# A minibinder against UPF0225 protein MDUV_21920

A tryptophan, set in a helix with an arginine as its neighbor, marks the site examined here on UPF0225 protein MDUV_21920 from Actinomycetes.

Target: MPIIAPVPTAGSESNNATASVVVVGASASTSARRPIPRGYVRTAVRQTAGVRPDRPCPCGSTADYGSCCQPLHLGERQADTAEQLMRSRYSAYVAGDATYVWRTWHPRTRPSDVDDDISVTWTRLQIVDIAAGGIDDDVGEVEFLAHHRHGVLHERSRFARRAGRWFYLDGDILD

Starting 64-residue binder: VRLSDLKGTTGENLRLYNEAHEDFLDRLAAGYTPEERRAMTDAEVFAHAFRDFQRRRARRRAAA

The predicted pose of the binder on its target:
């Protein structure tokens, strides 16, 4: 039943050559809508393939991608904490998995226009604070620094759990 | 569900899908145990939301 196909996996073909997700423009206070300083683009070839399962996970957890974020990207498991969701969304940006970024965005705050291409090269994630967001919580905040070639995104992101699933709500870009 | 299927028609389609998704999450929270909710895959969650979106869209078109 193809009506339940999620947004195509990264690199998968749909009615266009590649169903990549573009970067969605952010509001002034929501950095996750524009965590990438330059929109676009990628169109470029999509075959970035993302991250190999036997390599360290980009989120910085010290585990391999295949035993860290990849099961979440494949939909085989859900994040247990806000921090895990945040790390997995970062890894999705690195891997070019815009589908995961979109489906983990809270429906109430998810932009009505969704970009289908992710092209920023993120180099390092640093978690600097966590407030709530644990296994027994339904809300949480994670503050992080996401590094890229030309600078750093400093954001404090808010998360909510609905029906046992964590979602990104919005966040503040900090100086 | 492909993002281009939602975006390529109107922003209204994406908004209707988001409403259906939020309503399904409410039903999932109310009608299932935590264990059942964990067992449901993301594909199943999106399929439920997508069917509800299609019904809402069909009703809106019939009313227009």
């Amino acid at each position: 039943m193809p009506i339940i196909a999620p947004v195509p996996t990264a690199g998968s073909e749909s009615n266009n050559a590649t169903a990549s997700v573009v970067v969605v423009g952010a509001s002034a206070s929501t950095s996750a809508r524009r965590p990438i300083p330059r929109g676009y683009v990628r169109t470029a070839v999509r075959q970035t393939a993302g991250v190999r399962p036997d390599r360290p996970c980009p989120c910085g957890s010290t585990a391999d991608y295949g035993s860290c974020c990849q099961p979440l990207h494949l939909g085989e498991r859900q994040a247990d904490t806000a921090e895990q969701l945040m790390r997995s969304r970062y890894s999705a940006y690195v891997a070019g998995d815009a589908t995961y970024v979109w489906r983990t965005w809270h429906p109430r705050t998810r932009p009505s226009d969704v970009d289908d291409d992710i092209s920023v090269t993120w180099t390092r994630l640093q978690i600097v604070d966590i407030a709530a967001g644990g296994i027994d919580d339904d809300v949480g905040e994670v503050e992080f620094l996401a590094h890229h070639r030309h600078g750093v995104l400093h954001e404090r992101s808010r998360f909510a759990r609905r029906a046992g699933r964590w979602f990104y709500l919005d966040g503040d870009i900090l100086d | 569900v492909r993002l281009s299927d939602l975006k390529g028609t109107t922003g209204e389609n994406l908004r209707l899908y988001n409403e259906a998704h939020e309503d399904f999450l409410d039903r999932l929270a109310a009608g299932y145990t935590p264990e059942e909710r964990r067992a449901m895959t993301d594909a199943e969650v999106f399929a439920h939301a997508f069917r509800d979106f299609q019904r809402r869209r069909a009703r809106r078109r019939a009313a227009a």

Every structure and every effect on binding below is computed, not measured. Each trial modifies the template, meaning the best design so far. Substitutions are always in the binder, and residues numbered above 64 belong to the target.

## The central helix and its neighbors

Trial 1. Does the L25->I, M40->R, A43->T variant bind more tightly than the starting design?

Result: No; predicted binding is weaker. Neither design settles reliably on the target, so contacts cannot explain the difference.

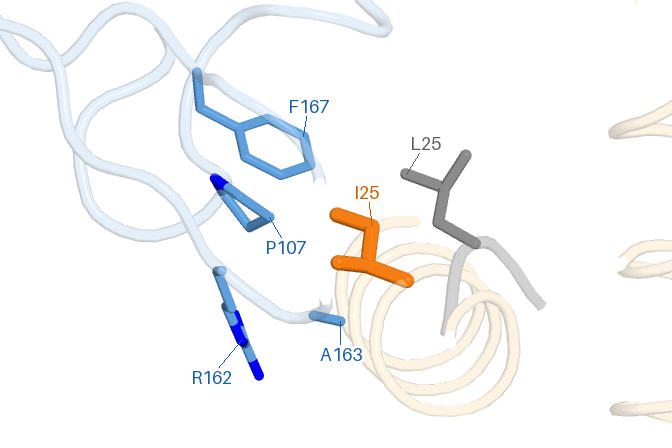
L25->I near target P107, R162 and F167, with the old side chain gray, the new one orange and target residues blue. Here and below, any dashes link polar atoms that lie close in one sampled model; the text follows the consensus of the predictions, so the two can differ.

Trial 2. Weaker or stronger: the binder with Y17->F, R37->M and A49->V?

Result: Predicted to be far stronger, and this becomes the template. A defined complex emerges. F17, in helix 2, lies against target W102, while M37 meets A163 and hydrogen-bonds through its backbone to R165. V49 makes no lasting contact. Removing a positive charge near target arginines may help, as may a less polar ring beside the tryptophan, but neither effect is isolated.

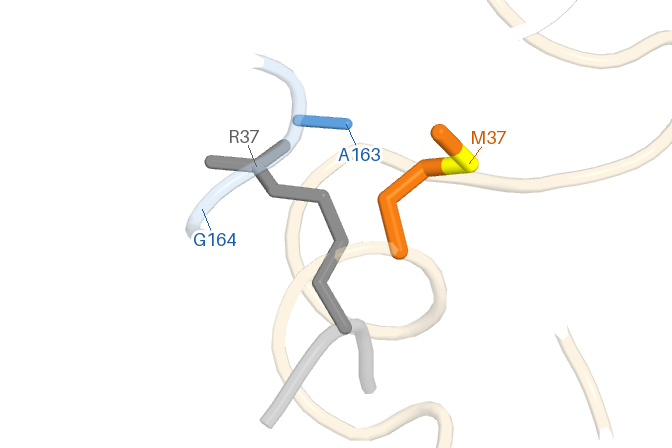
R37->M beside target A163 and G164.

Trial 3. Is the T9->F, H21->F variant predicted to be the better binder?

Result: No, predicted worse. The binder shifts, and F9 only grazes target S112. F21 keeps histidine's packing against P107 and F167 but cannot hydrogen-bond to R110, a plausible cost.

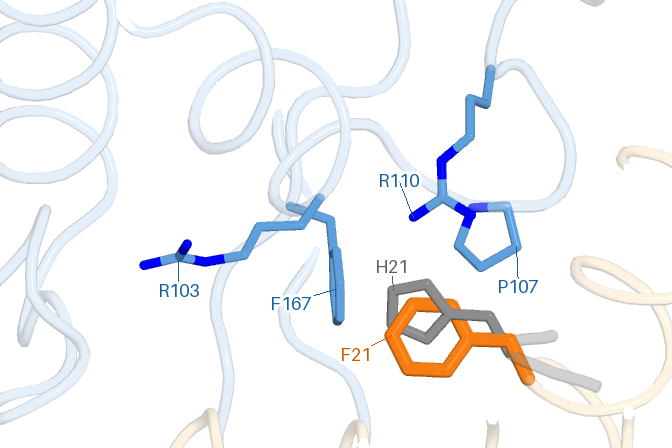
H21->F among target P107, R110 and F167.

## Helices 2 and 4 against the target's arginines

Trial 4. What happens to binding with L6->E, F24->I and D42->H?

Result: It is predicted to deteriorate. Position 6 loses its hydrophobic contact with target W102. In helix 4, H42 hydrogen-bonds to Q78 and R103 but lacks aspartate's salt bridges to R103 and R165. Position 24 stays off the interface. Contacts gained elsewhere as the binder moves apparently fail to compensate.

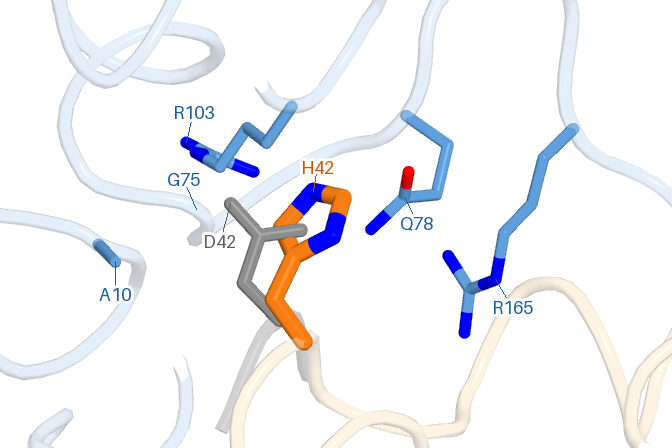
D42->H near target Q78, R103 and R165.

Trial 5. Are L14->F, N18->V and D42->N harmful or helpful to the complex?

Result: Very harmful in the prediction, leaving no reliable placement. In the template, L14 touches target W102 and S112, N18 hydrogen-bonds to R110, and D42 pairs with arginines. Valine lacks the polar side chain and asparagine the charge, but any of the substitutions could be responsible.

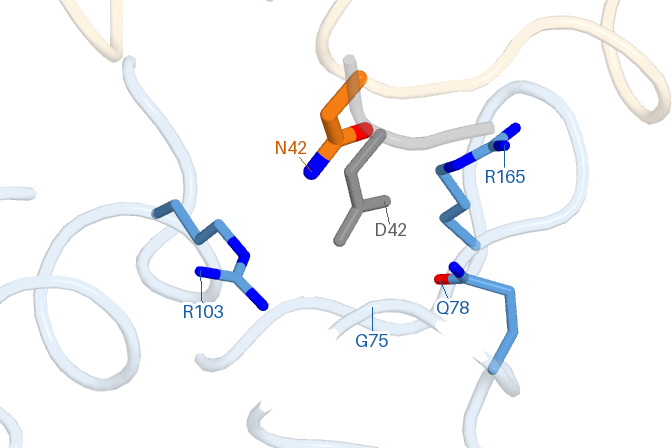
D42->N near target Q78, R103 and R165.

Trial 6. A quick check on L14->H, L25->Y and V45->I: gain, loss, or wash?

Result: A predicted wash, so the template stays. Position 14 gives up target W102, Y25 exchanges P107 for A163 and R165, and I45 rests more fully against R165. These changes may cancel.

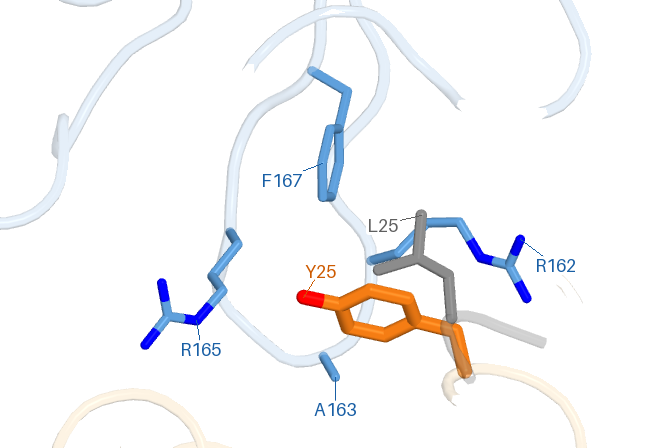
L25->Y beside target R162, A163, R165 and F167.

Trial 7. Does the N18->Y, H21->Y, D42->E variant bind more tightly than the template?

Result: No; computed binding is far weaker, with no dependable complex. N18 and H21, which both hydrogen-bond to target R110, become bulky rings that may not fit. Glutamate preserves the charge at 42 but lengthens its reach.

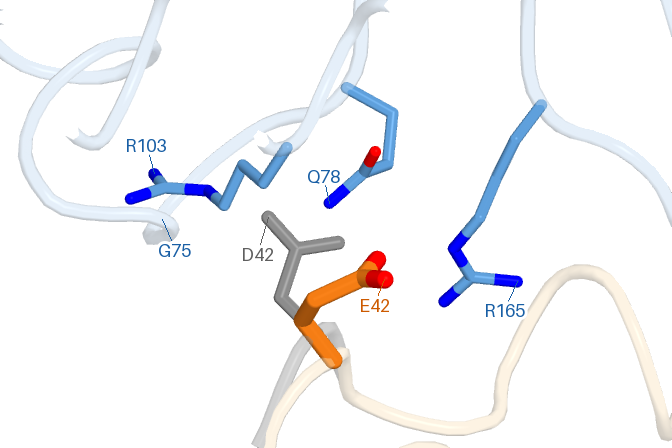
D42->E near target Q78, R103 and R165.

Trial 8. Weaker or stronger: the binder with E22->S and D42->Y?

Result: Neither, by prediction, and the template stays. S22 still lies against target P107 and R108. Y42 loses the salt bridges but keeps a hydrogen bond to Q78 and packs against G75 and R103. Packing may replace charge here, so an acid at 42 is not indispensable.

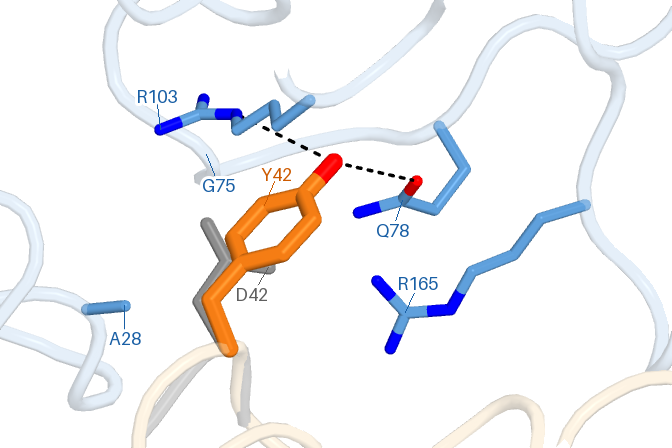
D42->Y beside target G75, Q78 and R103.

Trial 9. Is the L25->A, D26->Y, D42->L variant predicted to be the better binder?

Result: No, predicted far worse, and its placement becomes uncertain. Alanine is probably too short to reproduce L25's contacts with target P107, R162 and F167. The other substitutions remove the acids that pair with R162, R103 and R165.

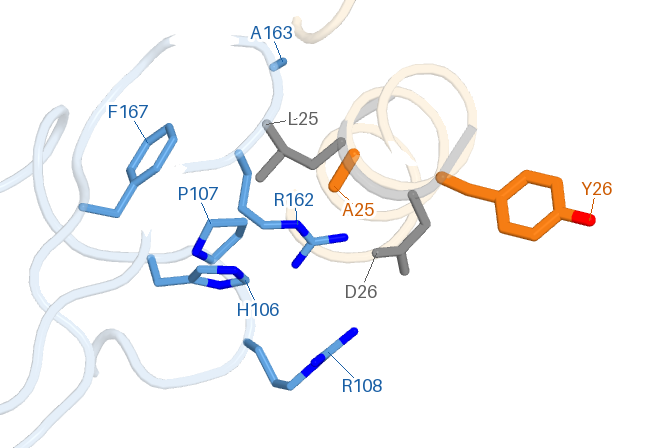
D26->Y and L25->A near target P107, R162 and F167.

## Around the target's proline loop and tryptophan

Trial 10. What happens to binding with T9->Y and L25->I?

Result: It is expected to improve, and both substitutions carry forward. Branched I25 keeps leucine's partners and adds target H106, while Y9 has no persistent contact. The binder also shifts, bringing its L3 and K7 against T99. Better packing is a reasonable explanation, though the credit cannot be divided.

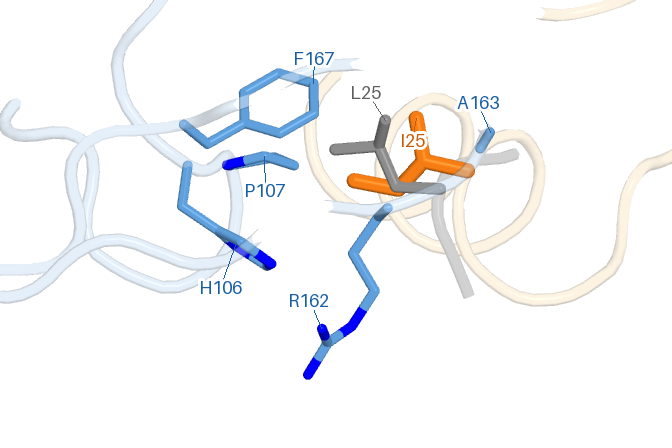
L25->I among target H106, P107, R162 and F167.

Trial 11. Are L6->F, M40->R and D52->E harmful or helpful?

Result: Predicted helpful, giving a new template. F6 keeps the contact with target W102, perhaps benefiting from its broader aromatic surface. R40 retains the backbone hydrogen bond to R165, and E52 stays off the target. With a shift in position, binder H21 regains F167 and D42 forms a backbone hydrogen bond with G75.

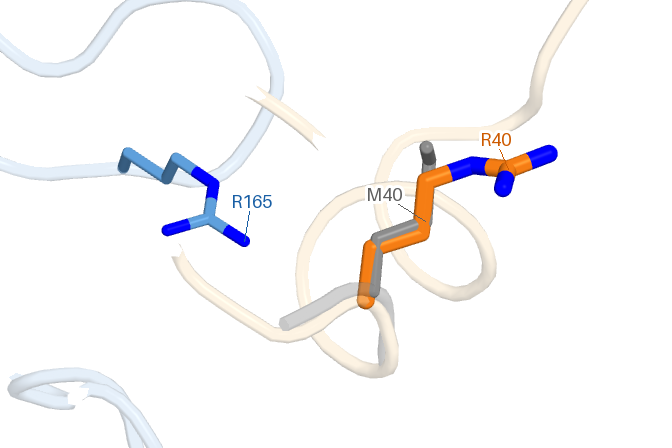
M40->R beside target R165.

Trial 12. K7->R, N18->W and E22->Y: gain, loss, or wash?

Result: A large predicted loss, with no trustworthy arrangement. In the template, K7 touches target W102 and pairs with D115, while N18 and E22 lie against the P107 loop. Large aromatics may crowd that loop and disrupt the hydrogen bond from position 18 to R110.

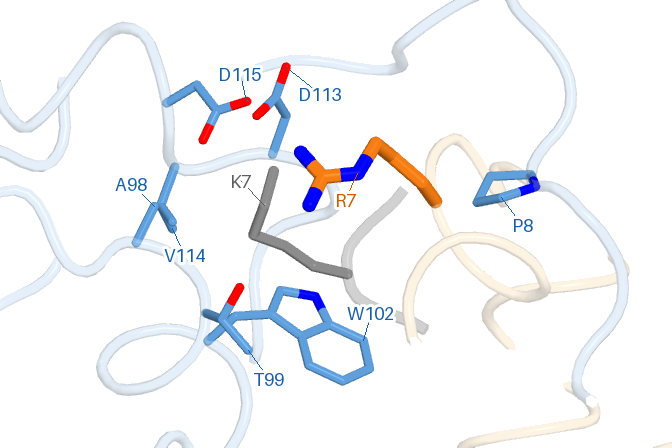
K7->R near target A98, W102 and D115.

## The rim and outer surface

Trial 13. Does the G31->R, A43->T, H48->Q variant bind more tightly than the template?

Result: Yes, modelled binding is tighter, and this becomes the template. None of these positions holds a target contact before or after, so the cause is unclear. As the binder shifts, its V45 meets R165 and its R38 leaves G164. The template now carries every substitution from trial 1, a reminder that context matters.

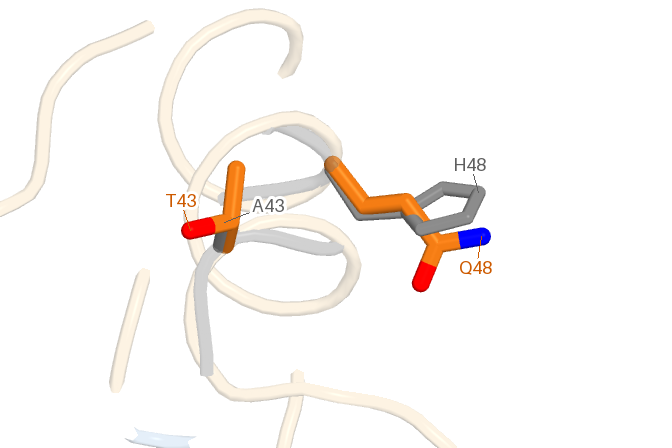
H48->Q and A43->T, with no target residue close enough to draw.

Trial 14. Weaker or stronger: the binder with K7->R and R51->A?

Result: Neither, as computed, so both are dropped. R7 keeps target A98 and W102 but trades lysine's salt bridge, with D116 in this template, for a hydrogen bond to T99. Position 51 remains out of contact. This tolerance suggests that trial 12 suffers mainly from its other substitutions.

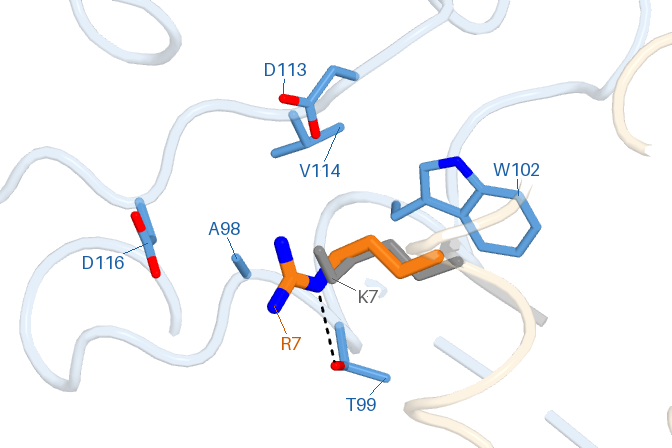
K7->R beside target A98, T99, W102 and D116.

## The faces toward target W102 and R103

Trial 15. Is the K7->E, F17->D, I25->V variant predicted to be the better binder?

Result: No, predicted far worse, without a well-defined complex. E7 may repel target D116, D17 puts a charge where a ring meets W102, and V25 offers less surface for packing. Their separate costs are unknown.

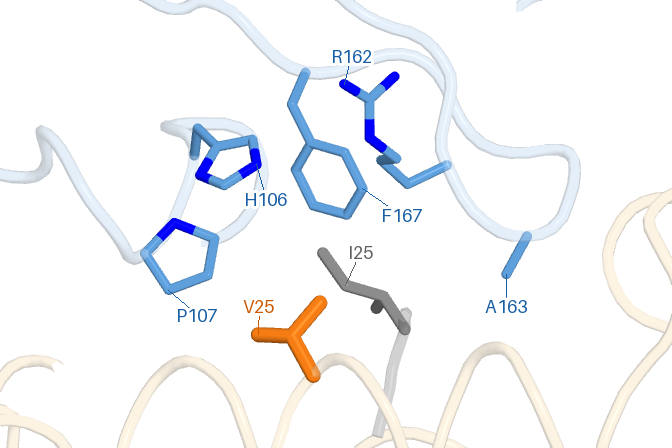
I25->V near target H106, P107, R162 and F167.

Trial 16. What happens to binding with D42->N and F46->Y?

Result: It is predicted to deteriorate sharply, and the binder cannot be placed reliably. Both original residues contact target R103. Asparagine removes the charge without offering tyrosine's packing surface, which also fits trial 5, although the added hydroxyl at 46 could contribute.

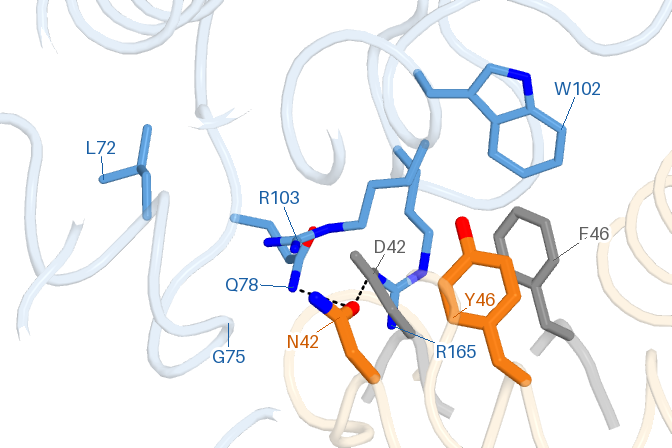
D42->N and F46->Y near target Q78, W102, R103 and R165.

## What this target wants

The best design comes from trial 13 and combines its substitutions with those of trials 2, 10 and 11. It is predicted to bind far better than the start, with a confidently modelled interface.

Final binder: VRLSDFKGYTGENLRLFNEAHEDFIDRLAARYTPEEMRARTDTEVFAQVFREFQRRRARRRAAA

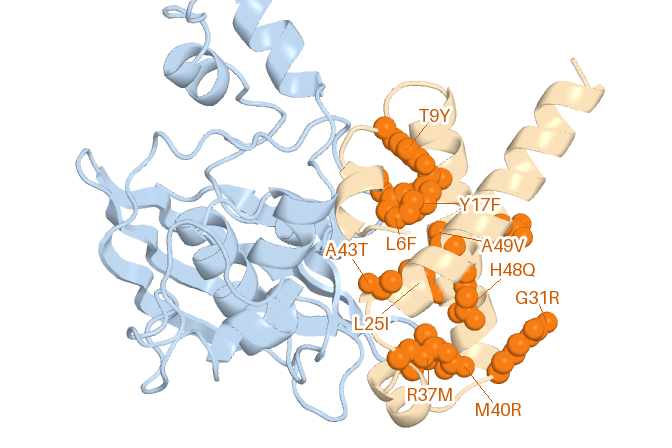
The final complex, with the target pale blue, the binder pale orange and side chains that differ from the start as orange spheres.

The predictions favor hydrophobic cover for target W102, supplied by binder F6 and F17, with a positive side chain at 7. They favor a substantial nonpolar residue at 25, here isoleucine against H106, P107, R162 and F167, and an uncharged methionine at 37 beside A163. Modestly sized polar residues, N18 and H21, hydrogen-bond to target R110. Aspartate at 42 engages Q78, R103 and R165, with F46 packing against R103, though tyrosine at 42 is tolerated alongside E22->S.

The predictions disfavor combinations that put acids at 6, 7 or 17, replace N18 or H21, shrink position 25, or place histidine, asparagine, glutamate or leucine at 42. Because substitutions always arrive in groups, each of these preferences remains an inference.